Client: Which surface of the target does this nanobody cover?

Consultant: In the model, it lies across a helix, a neighbouring strand and nearby loops of a putative endonuclease from Halomonas. All structures and outcomes here are computed predictions, plausible but unconfirmed by measurement.

Client: Here is the target sequence: MNAEQATPHEAPVWHLYLLETAGGALYTGITTDVERRLAEHAAGRGAKALRGKGPLTLRHREPVGSHGDALRREAEIKRLSAAGKRAWLDARATAPGHHEESRCTPS

And here is the starting nanobody: QLQLVESGGGLVQAGGSLRLSCTASGSTGLQGWFRQGPGKEREFVAVIQVIGGSAYYVDSVKGRFTISRDNAKNTLYLQMNSLKSEDTAVYYCAAIRFVSYGGKTYWGKGTRVTVSS

Folding the sequences together gives this model.
Amino acid sequence: MNAEQATPHEAPVWHLYLLETAGGALYTGITTDVERRLAEHAAGRGAKALRGKGPLTLRHREPVGSHGDALRREAEIKRLSAAGKRAWLDARATAPGHHEESRCTPS
Amino acid sequence: QLQLVESGGGLVQAGGSLRLSCTASGSTGLQGWFRQGPGKEREFVAVIQVIGGSAYYVDSVKGRFTISRDNAKNTLYLQMNSLKSEDTAVYYCAAIRFVSYGGKTYWGKGTRVTVSS
Repeated sequence: MNAEQATPHEAPVWHLYLLETAGGALYTGITTDVERRLAEHAAGRGAKALRGKGPLTLRHREPVGSHGDALRREAEIKRLSAAGKRAWLDARATAPGHHEESRCTPS
Repeated sequence: QLQLVESGGGLVQAGGSLRLSCTASGSTGLQGWFRQGPGKEREFVAVIQVIGGSAYYVDSVKGRFTISRDNAKNTLYLQMNSLKSEDTAVYYCAAIRFVSYGGKTYWGKGTRVTVSS
């Protein structure tokens, strides 16, 4: 086992993610597997608030660490208004050294 | 700039079958199908994880529709059996390509499925 790990069983890395509904509302969550969680939400097996909200767009994901750290991070983001969350997302898209591609819509 | 090209739509009698295909121009992480029926909002149909192959379905199609991939051809399929008039819709292929700080969703232009009684 690697001496840098906290336990002999591999502790999962929790991620923060933000989804946008078809109506433009933002949802903040945490998970150990963003792909699986997005699939669950899309299938109506995730958050009740997302059911029937049309296609979901993954606006952001980031690794955080422990479950406790992810909970604190989630609370931090949830305190932002909808406009605050959008500004936060826009700032990350324009940050030096980071690139987040714009959502591509069919035309 | 991932491109998605759907095919396989058409007119079919109730109880019949169709297979939709969607070829992607590059790699993706999560792929799926949505549909939009006359006068309705676009709704989720099915999704598959490219790695591992786990599939998820809306309840109304479970047991009738099967989502699958041919990884060698980079092609997504939707096998639709026991079709009903309520399955009439434009079916859209969708894909998410994950990036460092998020994901980018790509949509095909859609393929029309009409189920006649």

Numbering is sequential along each chain, with no antibody scheme. Taking the best design so far as the baseline, is Lys104Pro/Thr105Asn a downgrade?

Consultant: Yes, a large predicted downgrade. Binder Lys104 forms a salt bridge with target Glu101 and a hydrogen bond to the target's Ser102 backbone, while binder Thr105 only grazes target Cys104. The mutant cannot be placed reliably. Proline removes the charge and constrains the backbone, but either mutation could contribute.

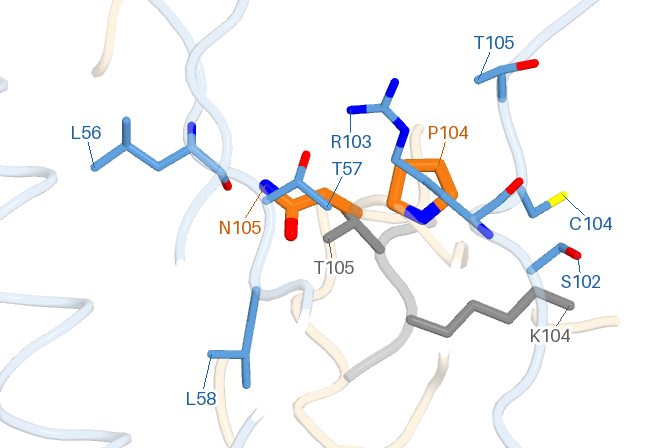
Lys104Pro/Thr105Asn overlaid on the baseline pose, with old side chains gray, new ones orange and target residues, including Ser102 and Cys104, blue. Here and below, any dashes link polar atoms that lie close in one sampled model; the text goes by what most predictions agree on, which may be fewer bonds.

Client: Would Gly29Asp/Tyr101Ser be worth keeping?

Consultant: No, predicted binding declines sharply. Binder Tyr101 rests against target His60, Arg92 and His98, and binder Gly29 skims target Glu35. No dependable pose remains, perhaps because serine lacks the ring, aspartate repels the glutamate, or both.

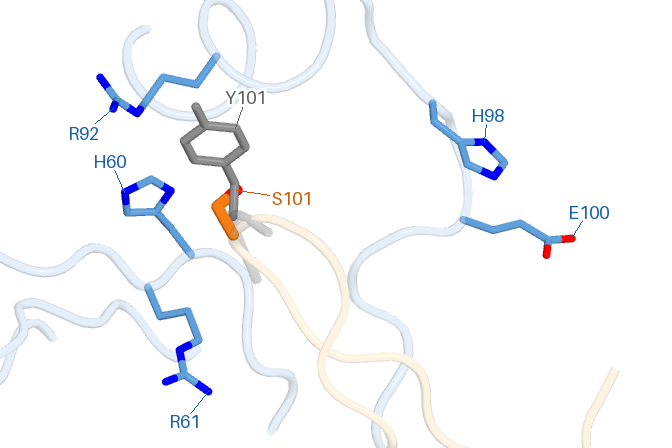
Tyr101Ser beside target His60, Arg92 and His98.

Client: What would you anticipate from Phe98His?

Consultant: A steep decline in modelled binding. Binder Phe98 lies against target Glu35, Leu58 and Arg61, and the mutant has no convincing placement. Histidine is probably too polar for the leucine and the hydrocarbon stems of the charged residues.

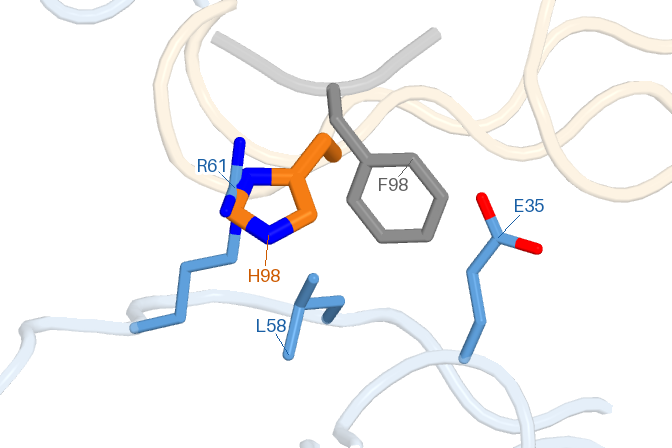
Phe98His overlaid on the baseline pose, with target Glu35, Leu58 and Arg61.

Client: Could Tyr56Val/Gly102Asp give a tighter hold?

Consultant: No, a far looser hold is predicted. Binder Tyr56 covers target Ala39, and the binder's Gly102 backbone hydrogen-bonds to target Arg61. With two mutations and no trustworthy pose, the loss cannot be assigned to either.

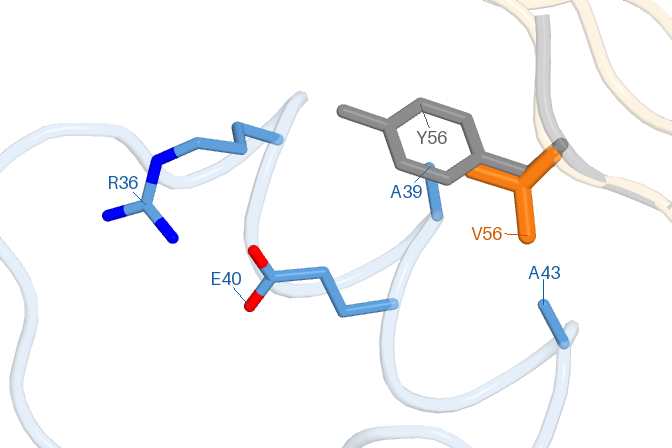
Tyr56Val overlaid on the baseline pose, with target Ala39, Glu40 and Ala43.

Client: Does Tyr56Lys bind less or more avidly than the baseline?

Consultant: Much less avidly, by prediction. A flexible, charged chain replaces the ring over target Ala39, and the docking becomes uncertain. This helix face seems to prefer a broad aromatic surface.

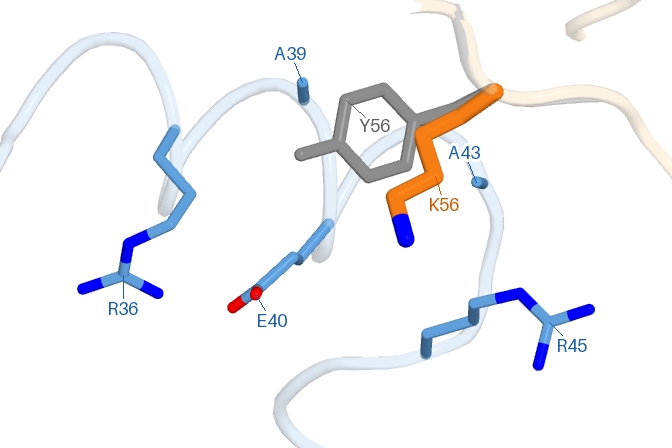
Tyr56Lys overlaid on the baseline pose, with target Arg36, Ala39 and Arg45.

Client: Which way does Lys104Gly shift affinity?

Consultant: Predicted affinity drops steeply. Glycine cannot reproduce lysine's salt bridge to target Glu101 or its packing on target Ser102 and Cys104, and no clear pose emerges. Those contacts may matter in this baseline, though added flexibility could also hurt.

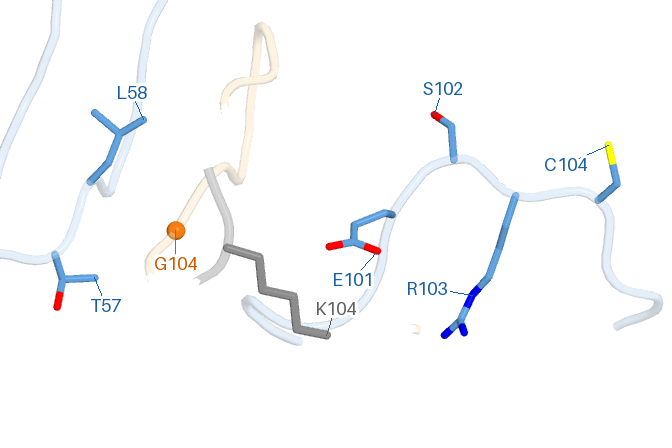
Lys104Gly near target Glu101, Ser102 and Cys104.

Client: Should Gly102Ser be considered a downgrade?

Consultant: Yes, a predicted downgrade. Glycine's backbone bonds to target Arg61, whereas the mutant has no reliable pose. The binder loop may need a shape that glycine adopts most easily.

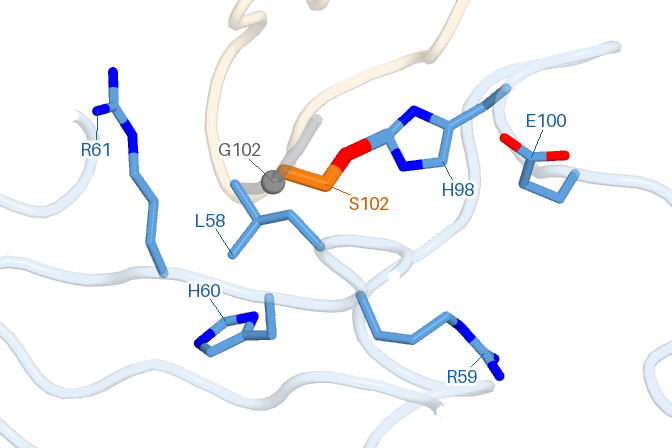
Gly102Ser near target Arg59, His60 and Arg61.

Client: If Leu30His were adopted, would it be worth keeping?

Consultant: No, computed binding falls greatly. Binder Leu30 meets target Leu38, and the model cannot confidently seat the mutant. A polar ring presumably spoils that hydrophobic pairing.

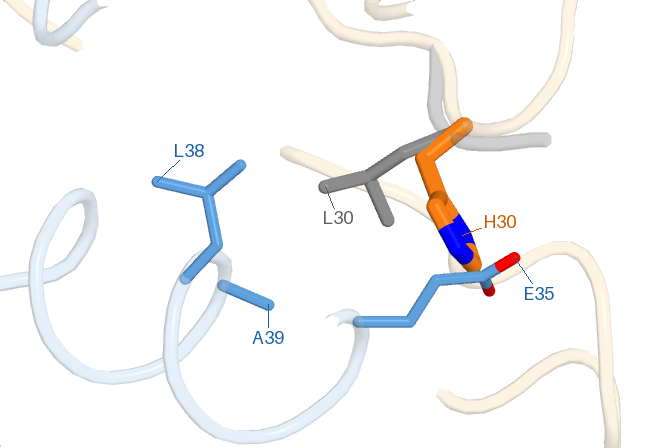
Leu30His overlaid on the baseline pose, with target Glu35, Leu38 and Ala39.

Client: What do you expect from Phe98Ser/Tyr106Asn?

Consultant: A large predicted decline. The binder loses its ring against target Glu35, Leu58 and Arg61, and its placement is unresolved. Binder Tyr106 has no consistent target contact, so losing the phenylalanine is the likelier cause, though this pair cannot establish that.

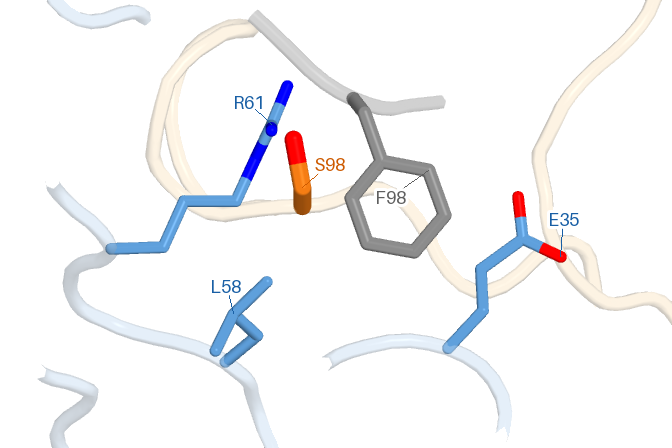
Phe98Ser overlaid on the baseline pose, with target Glu35, Leu58 and Arg61.

Client: Could Gln49Thr/Ile51Ser tighten the hold?

Consultant: Yes, the modelled hold is tighter, and this becomes the baseline. Binder Gln49 leans on target Arg36, whereas threonine meets target Glu35. Binder Ile51 has no lasting contact, but the serine's backbone hydrogen-bonds to that glutamate, as do the backbones of binder Leu30 and Val50. Smaller side chains may let the glutamate settle in, though neither mutation earns separate credit.

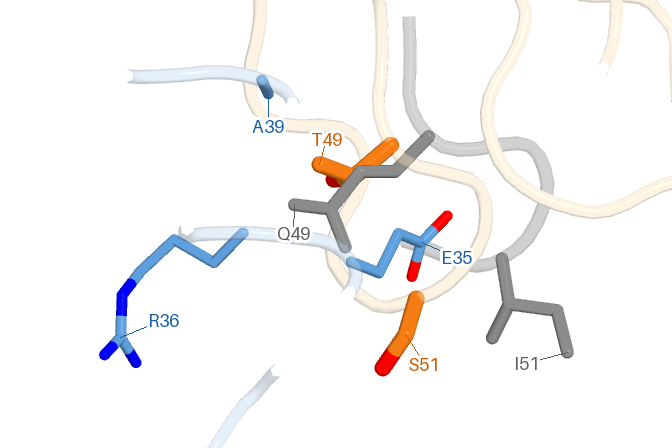
Gln49Thr/Ile51Ser beside target Glu35, Arg36 and Ala39.

Client: Does Val50Thr bind less or more avidly?

Consultant: About equally in the predictions, so valine stays. Threonine keeps the backbone bond to target Glu35 and adds one through its hydroxyl, but binder Ser51 loses its own. The gain and loss may cancel.

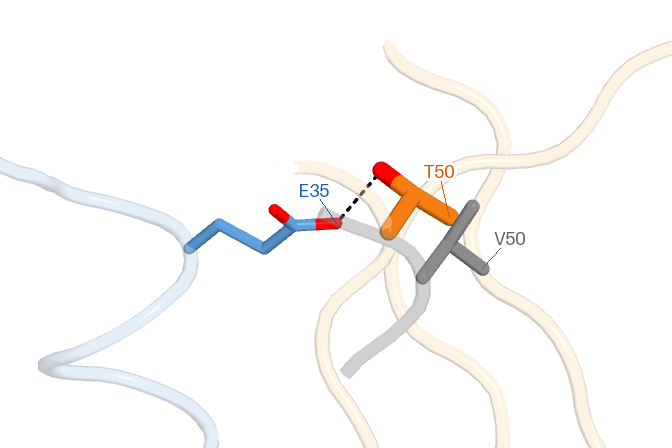
Val50Thr beside target Glu35.

Client: Predict the direction in which Phe98Asn/Ser100Phe shifts affinity.

Consultant: Far downward, according to the model. In this baseline, binder Phe98 also reaches target Leu38, while binder Ser100 only brushes target Arg61. The mutant finds no settled pose, so a new ring nearby apparently cannot compensate for the one removed.

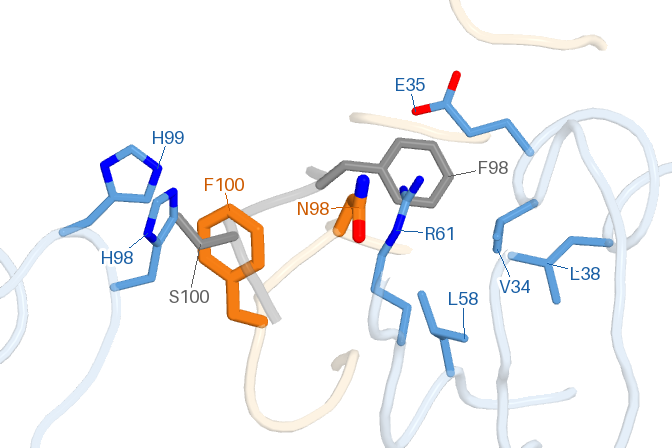
Phe98Asn/Ser100Phe near target Leu38, Leu58 and Arg61.

Client: Is Tyr56Val alone a downgrade?

Consultant: Yes, a severe predicted one. Binder Tyr56 now spans target Ala39, Glu40, Ala43 and Arg45, while valine leaves the docking doubtful. Valine is hydrophobic but short, suggesting that reach and surface area matter here.

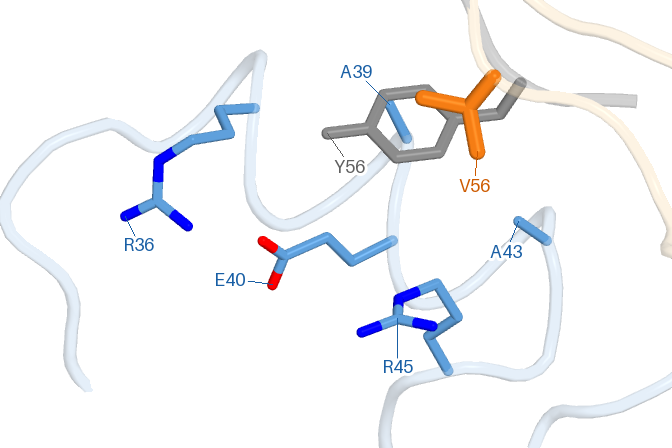
Tyr56Val beside target Ala39, Glu40, Ala43 and Arg45.

Client: Would Thr49Lys be worth adopting?

Consultant: No, expected binding declines heavily. Binder Thr49 sits against target Glu35, and lysine yields no credible pose despite its complementary charge. There is probably too little room for it.

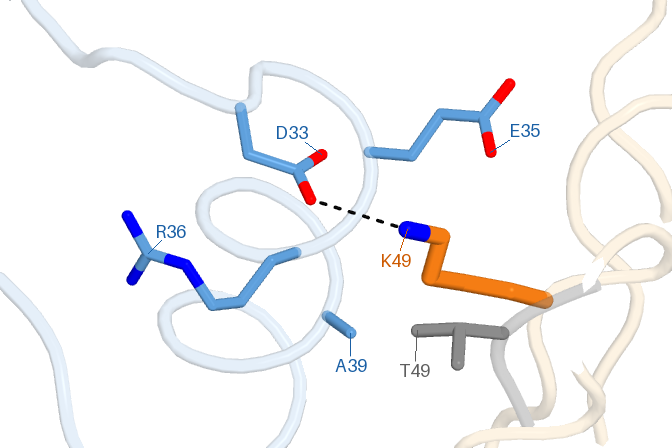
Thr49Lys near target Asp33, Glu35 and Arg36.

Client: What outcome would you anticipate for Tyr101Ser/Lys104Pro?

Consultant: A major decline in predicted binding. Binder Tyr101 here contacts target His60, Glu62 and His98, while binder Lys104 no longer has a steady partner. The mutant's placement is uncertain. Losing the ring could explain this, but proline could also distort the loop.

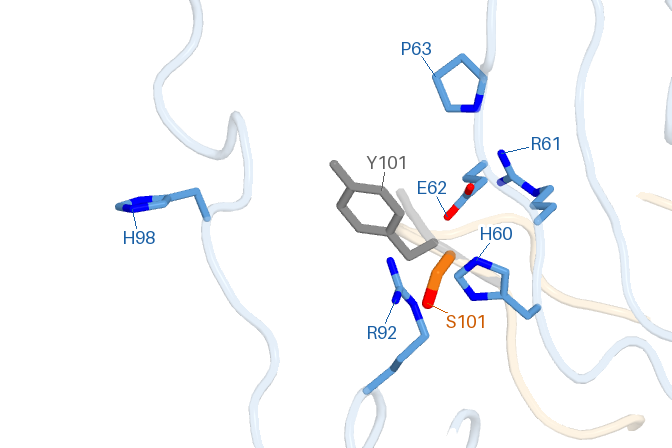
Tyr101Ser near target His60, Glu62 and His98.

Client: Could Gly102Gln give a tighter hold?

Consultant: No, the computed hold is looser. Glutamine reaches target Ala93 but gives up the backbone bond to target Arg61. Binder Leu30 and Ser51 also lose their bonds to target Glu35, and binder Phe98 leaves target Leu38, suggesting that the disturbance spreads across the interface.

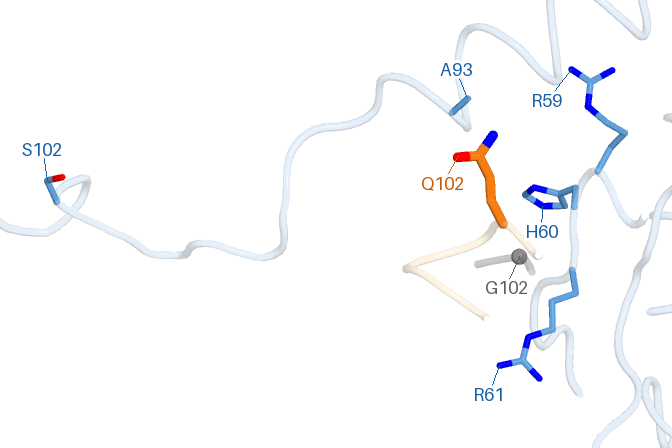
Gly102Gln near target Arg61 and Ala93.

Client: Would Gly29Asn bind less or more avidly?

Consultant: More avidly, the model predicts, so it joins the baseline. Where glycine hardly meets target Glu35, asparagine packs against it and forms a hydrogen bond, plausibly through its amide. Binder Leu30 loses its contacts with that glutamate, but binder Ser51 adds a bond to it. Binder Phe98 also gains target Val34, and binder Gly103 pairs backbones with target Leu58.

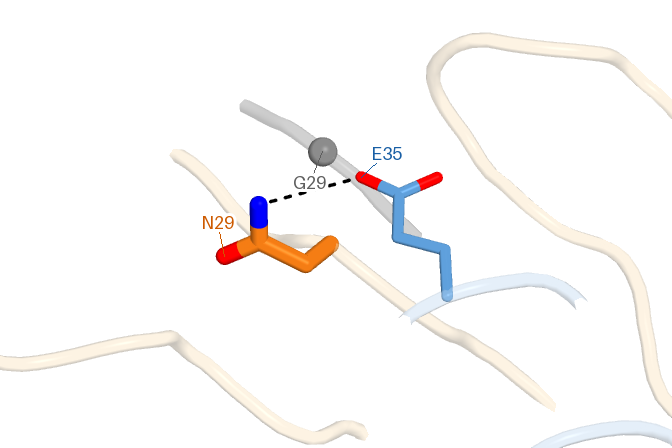
Gly29Asn beside target Glu35.

Client: Which way does Ser100Thr/Gly102Ile move affinity?

Consultant: Downward, in the prediction. Both original residues touch the target only lightly in this baseline. Threonine gains a backbone bond to target Arg61 and isoleucine rests on target Arg59, but binder Val99 loses its bond to target Arg61. These contacts do not clearly explain the decline, though it fits a preference for glycine.

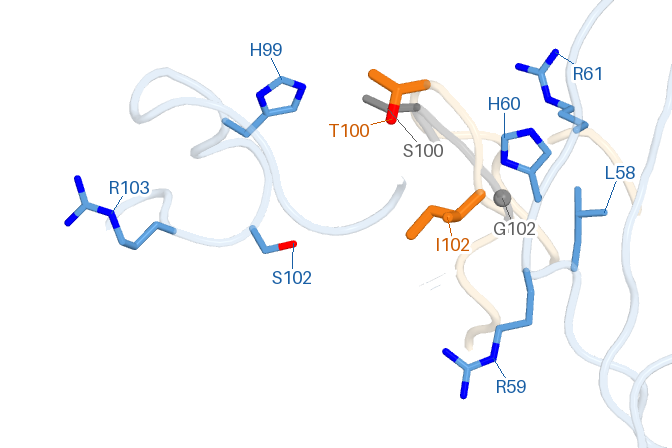
Ser100Thr/Gly102Ile near target Arg59, His60 and Arg61.

Client: Should Thr105Asn alone count as a downgrade?

Consultant: No, it is a predicted upgrade and is kept. Threonine just grazes target Leu56, whereas asparagine hydrogen-bonds to its backbone, probably thanks to the amide's longer reach. Binder Val50 loses its bond to target Glu35. The result points toward proline as the problem in Lys104Pro/Thr105Asn, although the baselines differ.

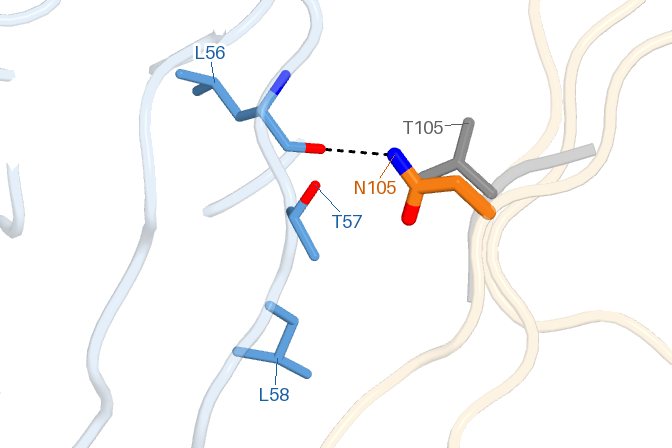
Thr105Asn beside target Leu56, Thr57 and Leu58.

Client: Which design ranks best overall?

Consultant: The one carrying Gly29Asn/Gln49Thr/Ile51Ser/Thr105Asn, which has a confidently modelled interface and is predicted to bind far better than the start. Its sequence is: QLQLVESGGGLVQAGGSLRLSCTASGSTNLQGWFRQGPGKEREFVAVITVSGGSAYYVDSVKGRFTISRDNAKNTLYLQMNSLKSEDTAVYYCAAIRFVSYGGKNYWGKGTRVTVSS

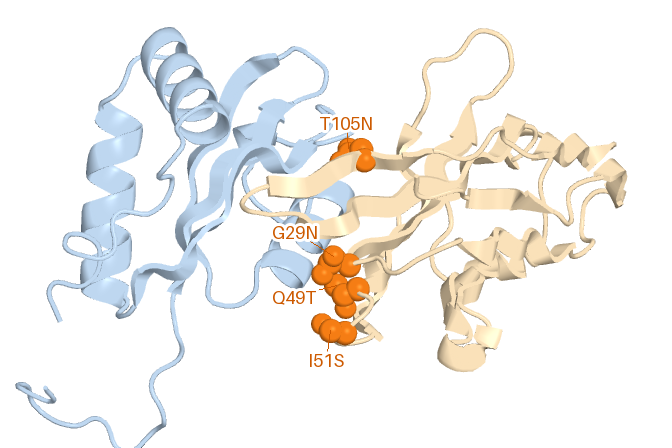
The whole final complex, with the target pale blue, the binder pale orange and side chains that differ from the start as orange spheres.

Client: What does this target want from a binder?

Consultant: The predictions favor hydrophobic and aromatic cover for the helix: binder Leu30 on target Leu38, binder Tyr56 over target Ala39 and Ala43, and binder Phe98 bridging helix and strand. Binder Tyr101 adds a ring against target His60, Arg92 and His98 and pairs backbones with target Arg61, though its importance is inferred only from double mutants.

Around that core, they favor compact polar side chains: binder Asn29, Thr49 and Ser51 surrounding target Glu35, and binder Asn105 reaching the target's Leu56 backbone.

In the binder, they argue against shrinking the core residues or making them more polar, placing lysine at position 49, replacing Gly102, or putting glycine and probably proline at position 104. An added contact is worth having only if it outweighs what it displaces.